# Designing a minibinder for a bacterial DUF402 domain-containing protein

Target sequence: MDLQTIIEKKHFLDGTLIEYNCTLVHIEEKLGILKYIVEKPYNISGLILPKGTVTYGFYWTDRRYTLYRWYYRGKNIGNYFNIADRIKLEDNEFHWRDLILDVLVKFDHTPQILDEDELPENIDEELRKYIDQSIDDIMTNFMEILAETDLLI

Starting binder: GRLEKILKKLRELFEKFVKFVAKVTRKFPKNLEKIFEEFLKRIESGEDPEEALEEFKEDVKMAIHGFIEQIEELAKLLVKRMKRVIKQ

Predicted complex (target, then binder):
């Protein structure tokens, strides 16, 4: 069975764009799931992602975040919520805009809000409210969100 | 005045924080109930009860740790939001 390539297009507030080639795992009306294999080690605030780590990306068109779930040797090693808007699922491209803040939930289910000091002080008030609502959703619901995605992969 | 607006916003932030803590706190016993049910199922499936009990103990410790860290992170968020209000 042939695997479909989907380009993940990550947009930033300053208009820059980063693209990644990913494998389509699942798509339905308001949710897409992509798979990506980490090609070299990364360090995310003390969490090491070894080469070969499997990343499952979850893209909900009606939520204020996307989610990366990282698996190494079949075990979840970390979960990374990206605060996001403008999430679109197109035939060959998934789009989202990175709003800087992230929430890392380690394998022991401890949450940590990341990169808050990188958010511009002069951002639009409505965008600030959007970001705050996303953080509130994640911080109060992440266990249920992770359990929900366990059923999908 | 300005002081009255600041105090009102600080109270609103604190009330929201209390609501989030209450929501998270209400979920915690359900998590413990799930851990307990898994412990019973392991015994029913034939696992040595003392081994199952030791895993239950560790699962409860991990759940308590996670709950505490979640509340702590919510509190850090509250303080950061209050700082924004005060600096305006």
């Amino acid at each position: 069975m042939d695997l479909q390539t989907i380009i993940e297009k990550k947009h930033f507030l300053d208009g820059t764009l980063i693209e990644y080639n990913c494998t389509l795992v699942h798509i339905e009306e308001k949710l897409g799931i992509l798979k990506y294999i980490v090609e070299k080690p990364y360090n995310i605030s003390g969490l090491i992602l070894p080469k070969g780590t499997v990343t499952y990306g979850f893209y909900w068109t009606d939520r204020r975040y996307t989610l990366y779930r990282w698996y190494y040797r079949g075990k979840n090693i970390g979960n990374y919520f990206n605060i996001a808007d403008r999430i679109k699922l197109e035939d060959n491209e998934f789009h989202w805009r990175d709003l800087i803040l992230d929430v890392l939930v380690k394998f022991d289910h401890t949450p940590q809000i990341l990169d808050e000091d990188e958010l511009p002080e002069n951002i639009d008030e409505e965008l600030r409210k959007y970001i705050d609502q996303s953080i509130d959703d994640i911080m109060t619901n992440f266990m249920e969100i992770l359990a929900e995605t366990d059923l999908l992969i | 005045g300005r002081l009255e607006k600041i105090l009102k916003k600080l109270r609103e932030l604190f009330e929201k924080f209390v609501k989030f803590v209450a929501k998270v706190t209400r979920k915690f016993p359900k998590n413990l109930e799930k851990i307990f049910e898994e412990f019973l199922k392991r015994i029913e499936s034939g696992e040595d009860p003392e081994e199952a009990l030791e895993e239950f103990k560790e699962d409860v410790k991990m759940a308590i740790h996670g709950f505490i860290e979640q509340i702590e992170e919510l509190a850090k968020l509250l303080v950061k939001r209050m700082k924004r209000v005060i600096k305006q």

All structures and outcomes here are model predictions, and none comes from an experiment.

## The target's strand and neighboring helix

Round 1 makes the binder swaps K27Y+E73M+K80R. Lys27 contacts the target's Thr140, Asn141 and Glu144 (residues numbered above 100 are always the target's). Glu73 lies against Pro111, Gln112, Ile113 and Met139, and Lys80 pairs with Glu116. True or false: this variant is predicted to outperform the starting binder.

Result: True, and it becomes the template for further swaps. Tyr27 rests on Met143 and Glu144, Arg80 keeps the salt bridge, and Met73 plausibly suits nonpolar Pro111, Ile113 and Met139 better than a charged residue does.

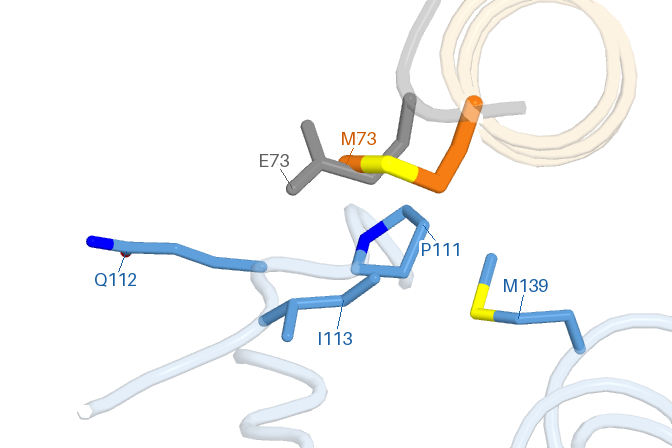
E73M beside Pro111, Gln112, Ile113 and Met139, with the old side chain gray, the new one orange and target residues blue. These views use one predicted model apiece and draw its polar contacts as dashes; the text goes by what most predictions agree on, which may be fewer bonds.

Round 2 tries F20Q, where Phe20 leans on Asp136 and Thr140. Does it tighten or loosen the modelled complex?

Result: It tightens it, and the swap is kept. Gln20 hydrogen-bonds to Asp136, suggesting that this polar patch prefers an amide to a hydrophobic ring.

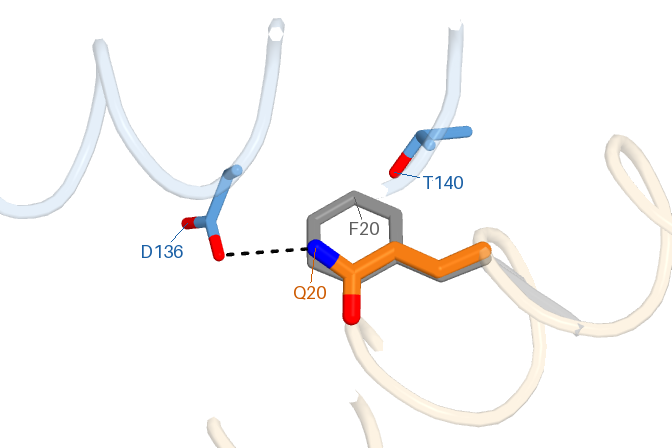
F20Q beside target Asp136 and Thr140.

Round 3 is L77T+R84T. Leu77 touches Ile113 and Ile135, while Arg84 pairs with Asp132 near the like-charged Arg128. Would you expect the binder to attach better?

Result: No, it is predicted to attach far less well, so the template stays. Thr77 only grazes Ile113 and Thr84 has no lasting contact. Lost packing and lost charge pairing may both contribute.

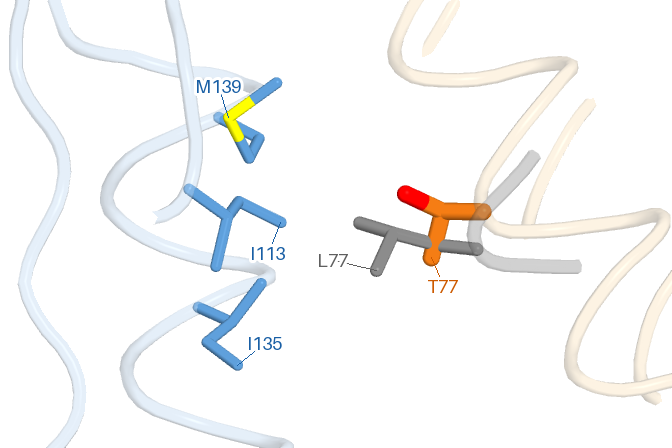
L77T near target Ile113, Ile135 and Met139.

Round 4, N31H+L77V, changes the same leucine along with Asn31, which just brushes Met143. Can you estimate whether this improves, impairs or maintains binding?

Result: It improves predicted binding, and both swaps carry forward. His31 settles against His109 and Met143, Val77 retains Ile135, and binder Met62 gains His109. The added packing may outweigh the loss of Ile113.

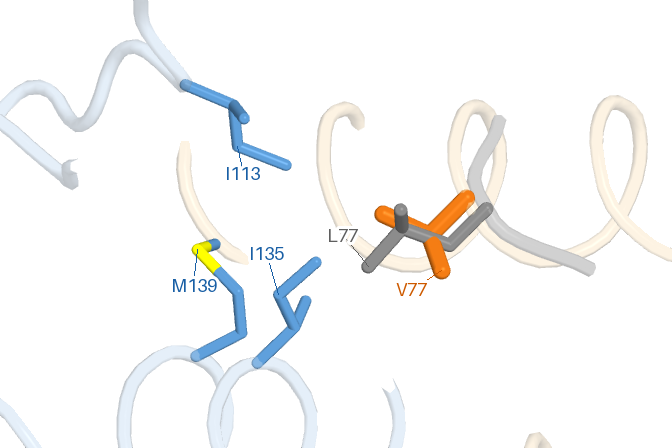
L77V near target Ile113, Ile135 and Met139.

## Around the target's aspartates

Round 5 is K34N+R81Y. Lys34 skims Ala147, and Arg81 forms salt bridges with Asp132 and Asp136. If you were ordering this variant, would you expect better or worse binding?

Result: Worse; predicted binding drops, and the template stands. Asn34 makes no stable contact. Tyr81 still reaches both aspartates, but its neutral side chain probably cannot replace the charge attraction.

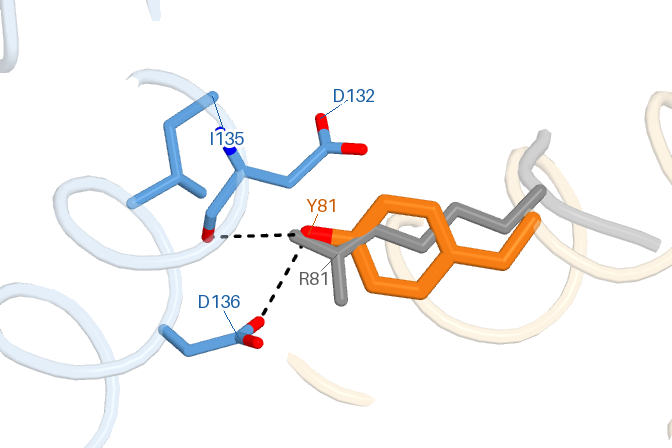
R81Y with target Asp132, Ile135 and Asp136.

Round 6 combines K16P+E69T+R84K. Lys16 pairs with Asp136, Glu69 touches Thr110, and Arg84 pairs with Asp132. Is this a predicted improvement or regression?

Result: A large regression, so it is dropped. Thr69 adds Pro111, but neither Pro16 nor Lys84 keeps its salt bridge. Proline may also disturb the binder's first helix.

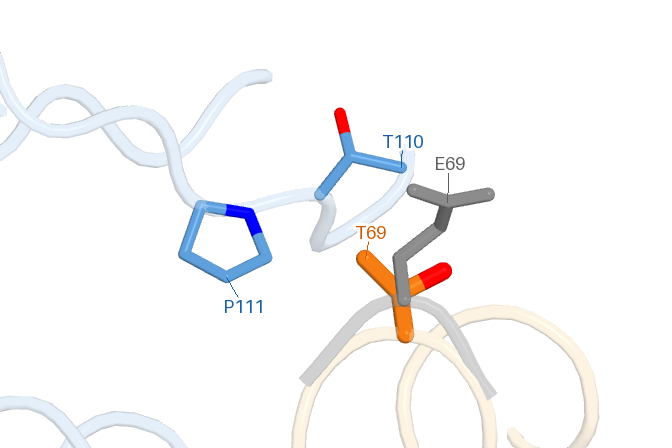
E69T beside target Thr110 and Pro111.

Round 7 tries Q70L+R81Y. Gln70 hydrogen-bonds to the backbone of Met139 and Thr140 and rests against Phe142, while Arg81 bridges its aspartates. True or false: the variant would outperform the template in the model.

Result: False, it falls far behind and is set aside. The binder cannot be placed reliably, so its new contacts are unknown. Leucine's side chain cannot make glutamine's hydrogen bonds, which may contribute.

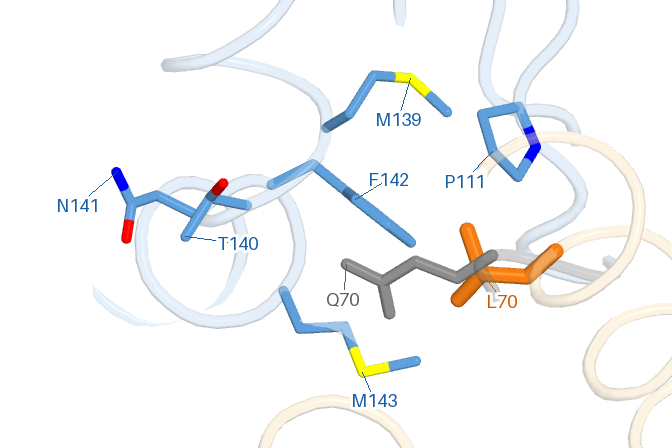
Q70L near target Met139, Thr140 and Phe142.

Round 8 is A63R+L74F+R81K. Ala63 hardly reaches His109, Leu74 sits on Met139, and Arg81 holds Asp132 and Asp136. Does the computed complex tighten or loosen?

Result: It loosens greatly, and no swap is kept. Arg63 reaches Met143 and Phe74 adds Thr140, but Lys81 forms a salt bridge only with Asp136. Binder Gln20, Tyr27 and His31 lose contacts, perhaps displaced by the added bulk.

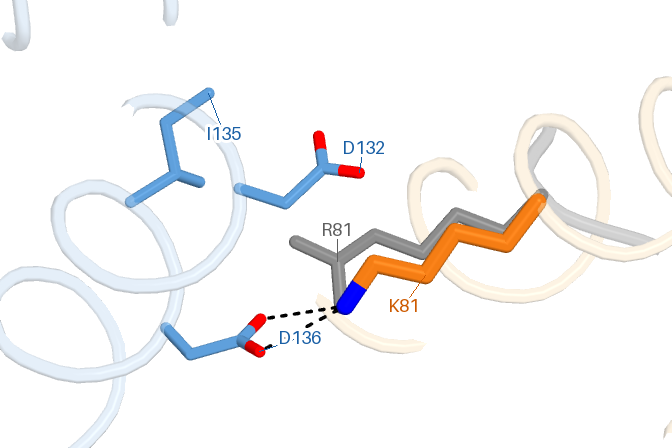
R81K with target Asp132, Ile135 and Asp136.

## The rim and the hydrophobic patch

Round 9 tests K34F alone, replacing the lysine that skims Ala147. Can you say whether the binder attaches better?

Result: No, predicted attachment is much poorer, and lysine stays. Phe34 finds no regular partner, and binder His31 and Met62 lose His109. The local contacts do not explain so large a drop.

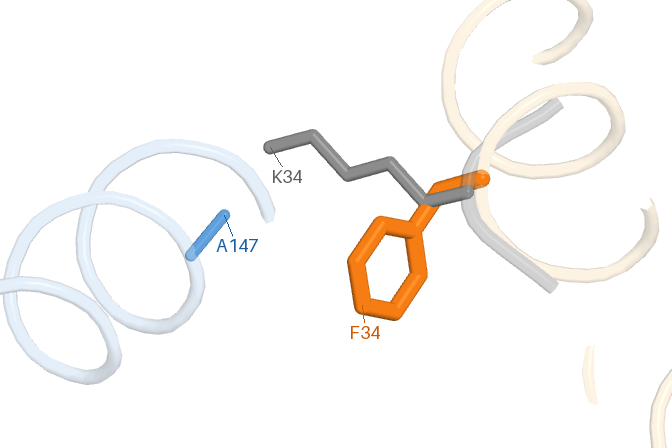
K34F near target Ala147.

Round 10 makes V24A+V77I. Val24 rests on Thr140, and Val77 on Ile135. What is your estimate: is binding improved, impaired or maintained?

Result: Improved in the model, giving a new template. Ile77 nestles against Ile113 and Met139. Ala24 scarcely meets Thr140, possibly making room for its neighbors: binder Gln20 gains a hydrogen bond to Thr140, and Lys23 a salt bridge with Glu144.

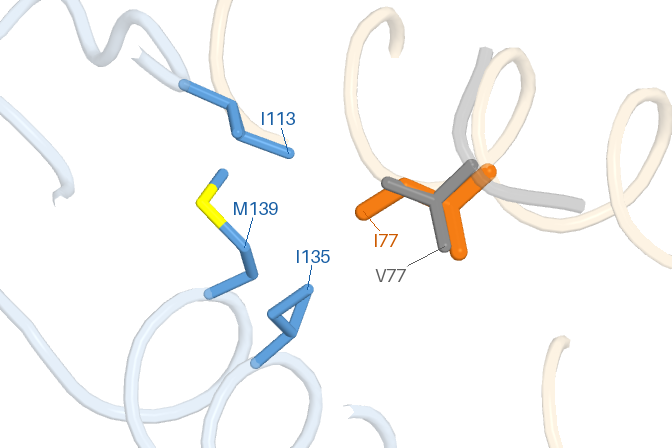
V77I among target Ile113, Ile135 and Met139.

Round 11, L74F+R84L, changes the leucine on Met139 and an arginine paired with Asp132. Before placing an order, should you expect a better or worse binder?

Result: Far worse by prediction, so the template holds. Phe74 touches Met139 and Thr140, binder Ile77 loses Met139, and Leu84 disengages. Crowding and the missing salt bridge are both plausible causes.

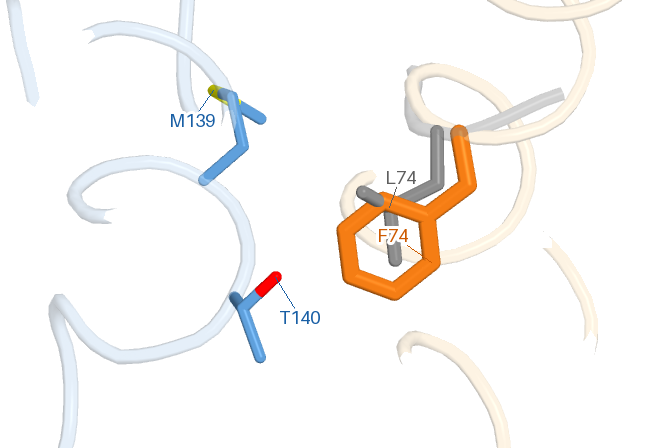
L74F beside target Met139 and Thr140.

## Along both binder helices

Round 12 is Q20L+H65T. Gln20 hydrogen-bonds to Asp136 and Thr140, while His65 brushes Asp108 and Thr110. For computed binding, is this an improvement or a regression?

Result: A steep regression, and it is discarded. Thr65 has no lasting contact. Leu20 touches the same residues without hydrogen bonds, and binder Lys23 loses its links to Asn141 and Glu144, suggesting that this polar network matters.

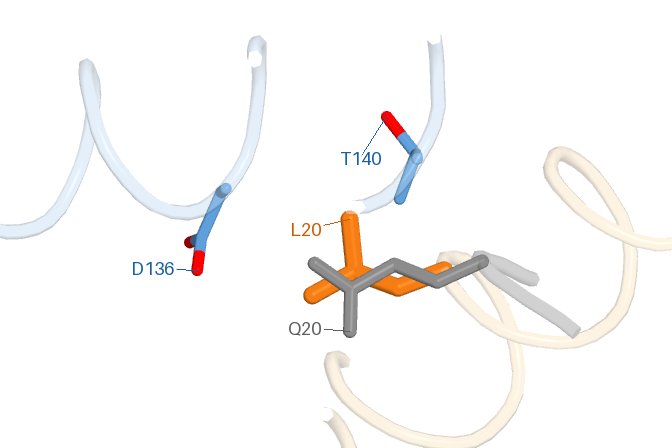
Q20L beside target Asp136 and Thr140.

Round 13, H65R+I77F, replaces that same histidine and the isoleucine lying on Ile113 and Met139. True or false: predicted binding beats the template's.

Result: False, it is far weaker, and neither swap stays. Arg65 finds no stable partner. Phe77 touches Ile113, Ile135 and Met139, but binder Met62 loses His109. These contacts offer no clear explanation.

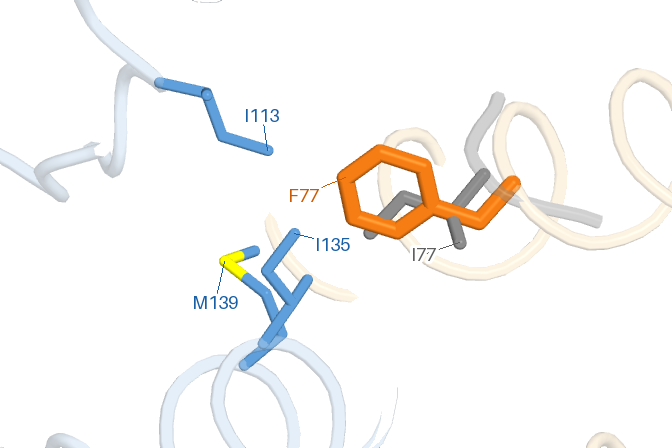
I77F among target Ile113, Ile135 and Met139.

Round 14 applies Y27K to the tyrosine covering Met143 and Glu144. Does the modelled complex become tighter or looser?

Result: Much looser, so tyrosine remains. Lys27 hydrogen-bonds to Asn141 and pairs with Glu144 but leaves Met143, and binder Lys23 loses Glu144. This isolated reversal suggests that ring packing is worth more here than another positive charge.

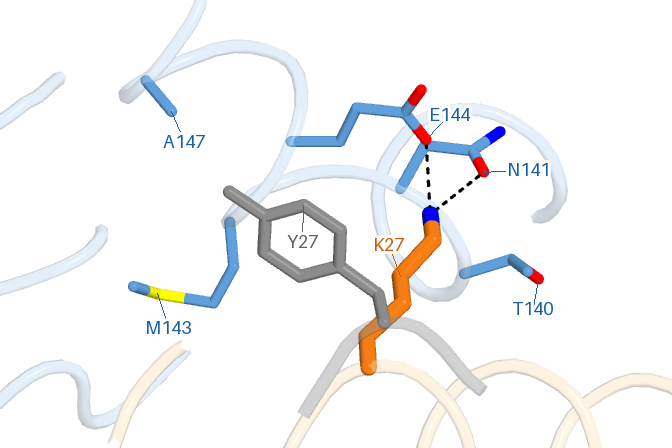
Y27K near target Asn141, Met143 and Glu144.

Round 15 is K23S+G66T. Lys23 engages Thr140, Asn141 and Glu144, while Gly66 lightly meets Asp108, His109 and Thr110. Would you say the binder now attaches better?

Result: No, it attaches far less well in the model, and the template stays. Ser23 keeps only faint contacts. Thr66 presses on His109, Phe142 and Met143, possibly displacing binder His31 and Met62, which both lose His109.

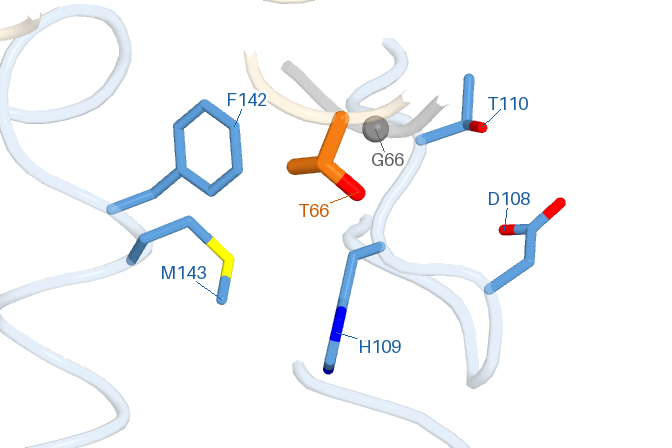
G66T near target His109, Phe142 and Met143.

## Facing the target's Met139

Round 16 tries L74P at the leucine resting on Met139. Is predicted binding headed for improvement or regression?

Result: A large regression, so leucine is retained. Pro74 still touches Met139, but binder Gln20, His31 and Lys34 lose their links to Asp136, Met143 and Asp150, respectively. Proline probably distorts the second helix and shifts the fit.

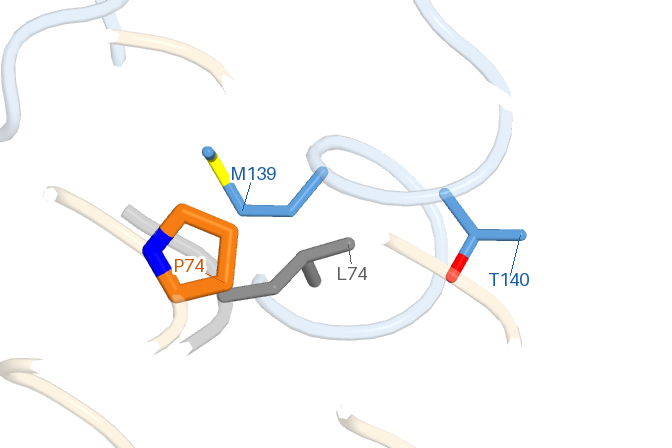
L74P beside target Met139 and Thr140.

Round 17 is Q70R+R84L. Gln70 holds the backbone of Met139 and Thr140, and Arg84 pairs with Asp132. True or false: this variant is expected to outperform the template.

Result: False, it underperforms by a wide margin and is not adopted. No trustworthy bound arrangement emerges, so contacts cannot show which swap is responsible.

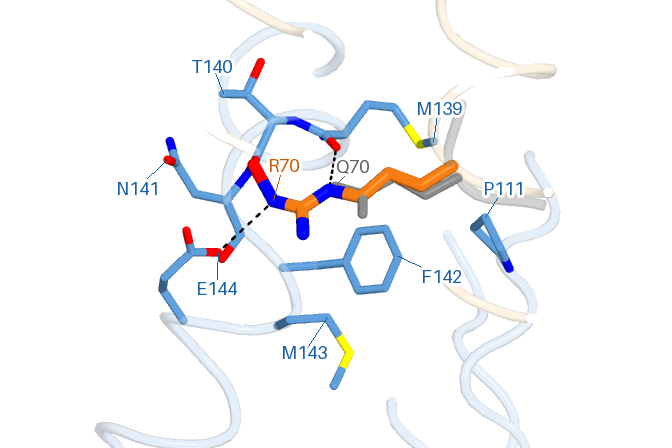
Q70R near target Met139, Thr140 and Phe142.

## The whole interface

The best design is the template from round 10, predicted to bind far better than the start. It carries F20Q+V24A+K27Y+N31H+E73M+L77I+K80R.

Final binder: GRLEKILKKLRELFEKFVKQVAKATRYFPKHLEKIFEEFLKRIESGEDPEEALEEFKEDVKMAIHGFIEQIEMLAKILVRRMKRVIKQ

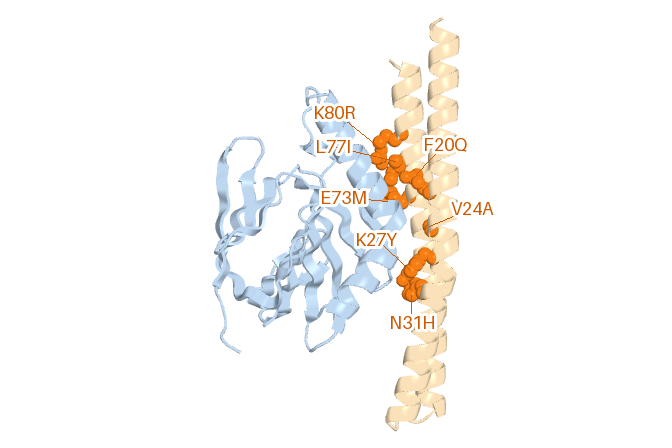
The final complex, with the target pale blue, the binder pale orange and side chains that differ from the start as orange spheres.

On the binder's first helix, the predictions favor hydrogen-bonding Gln20 and aromatic Tyr27, each supported by a single swap. Small Ala24 and the His31 ring also fit, though neither is tested alone.

On the second helix, they favor Gln70 against the target's backbone, Met62 beside His109, and medium-sized nonpolar side chains at 73, 74 and 77 over Pro111, Ile113 and Met139.

The favored design also meets the target's acids with positive charges: Lys16 at Asp136, Lys23 at Glu144, Lys34 at Asp150, Arg80 at Glu116, Arg81 at Asp132 and Asp136, and Arg84 at Asp132.

The predictions argue against proline in the helices, hydrophobic residues at 20, lysine at 27 and phenylalanine at 34. On the evidence of combined swaps only, they also discourage phenylalanine at 74 or 77 and replacing Gln70, Arg81 or Arg84.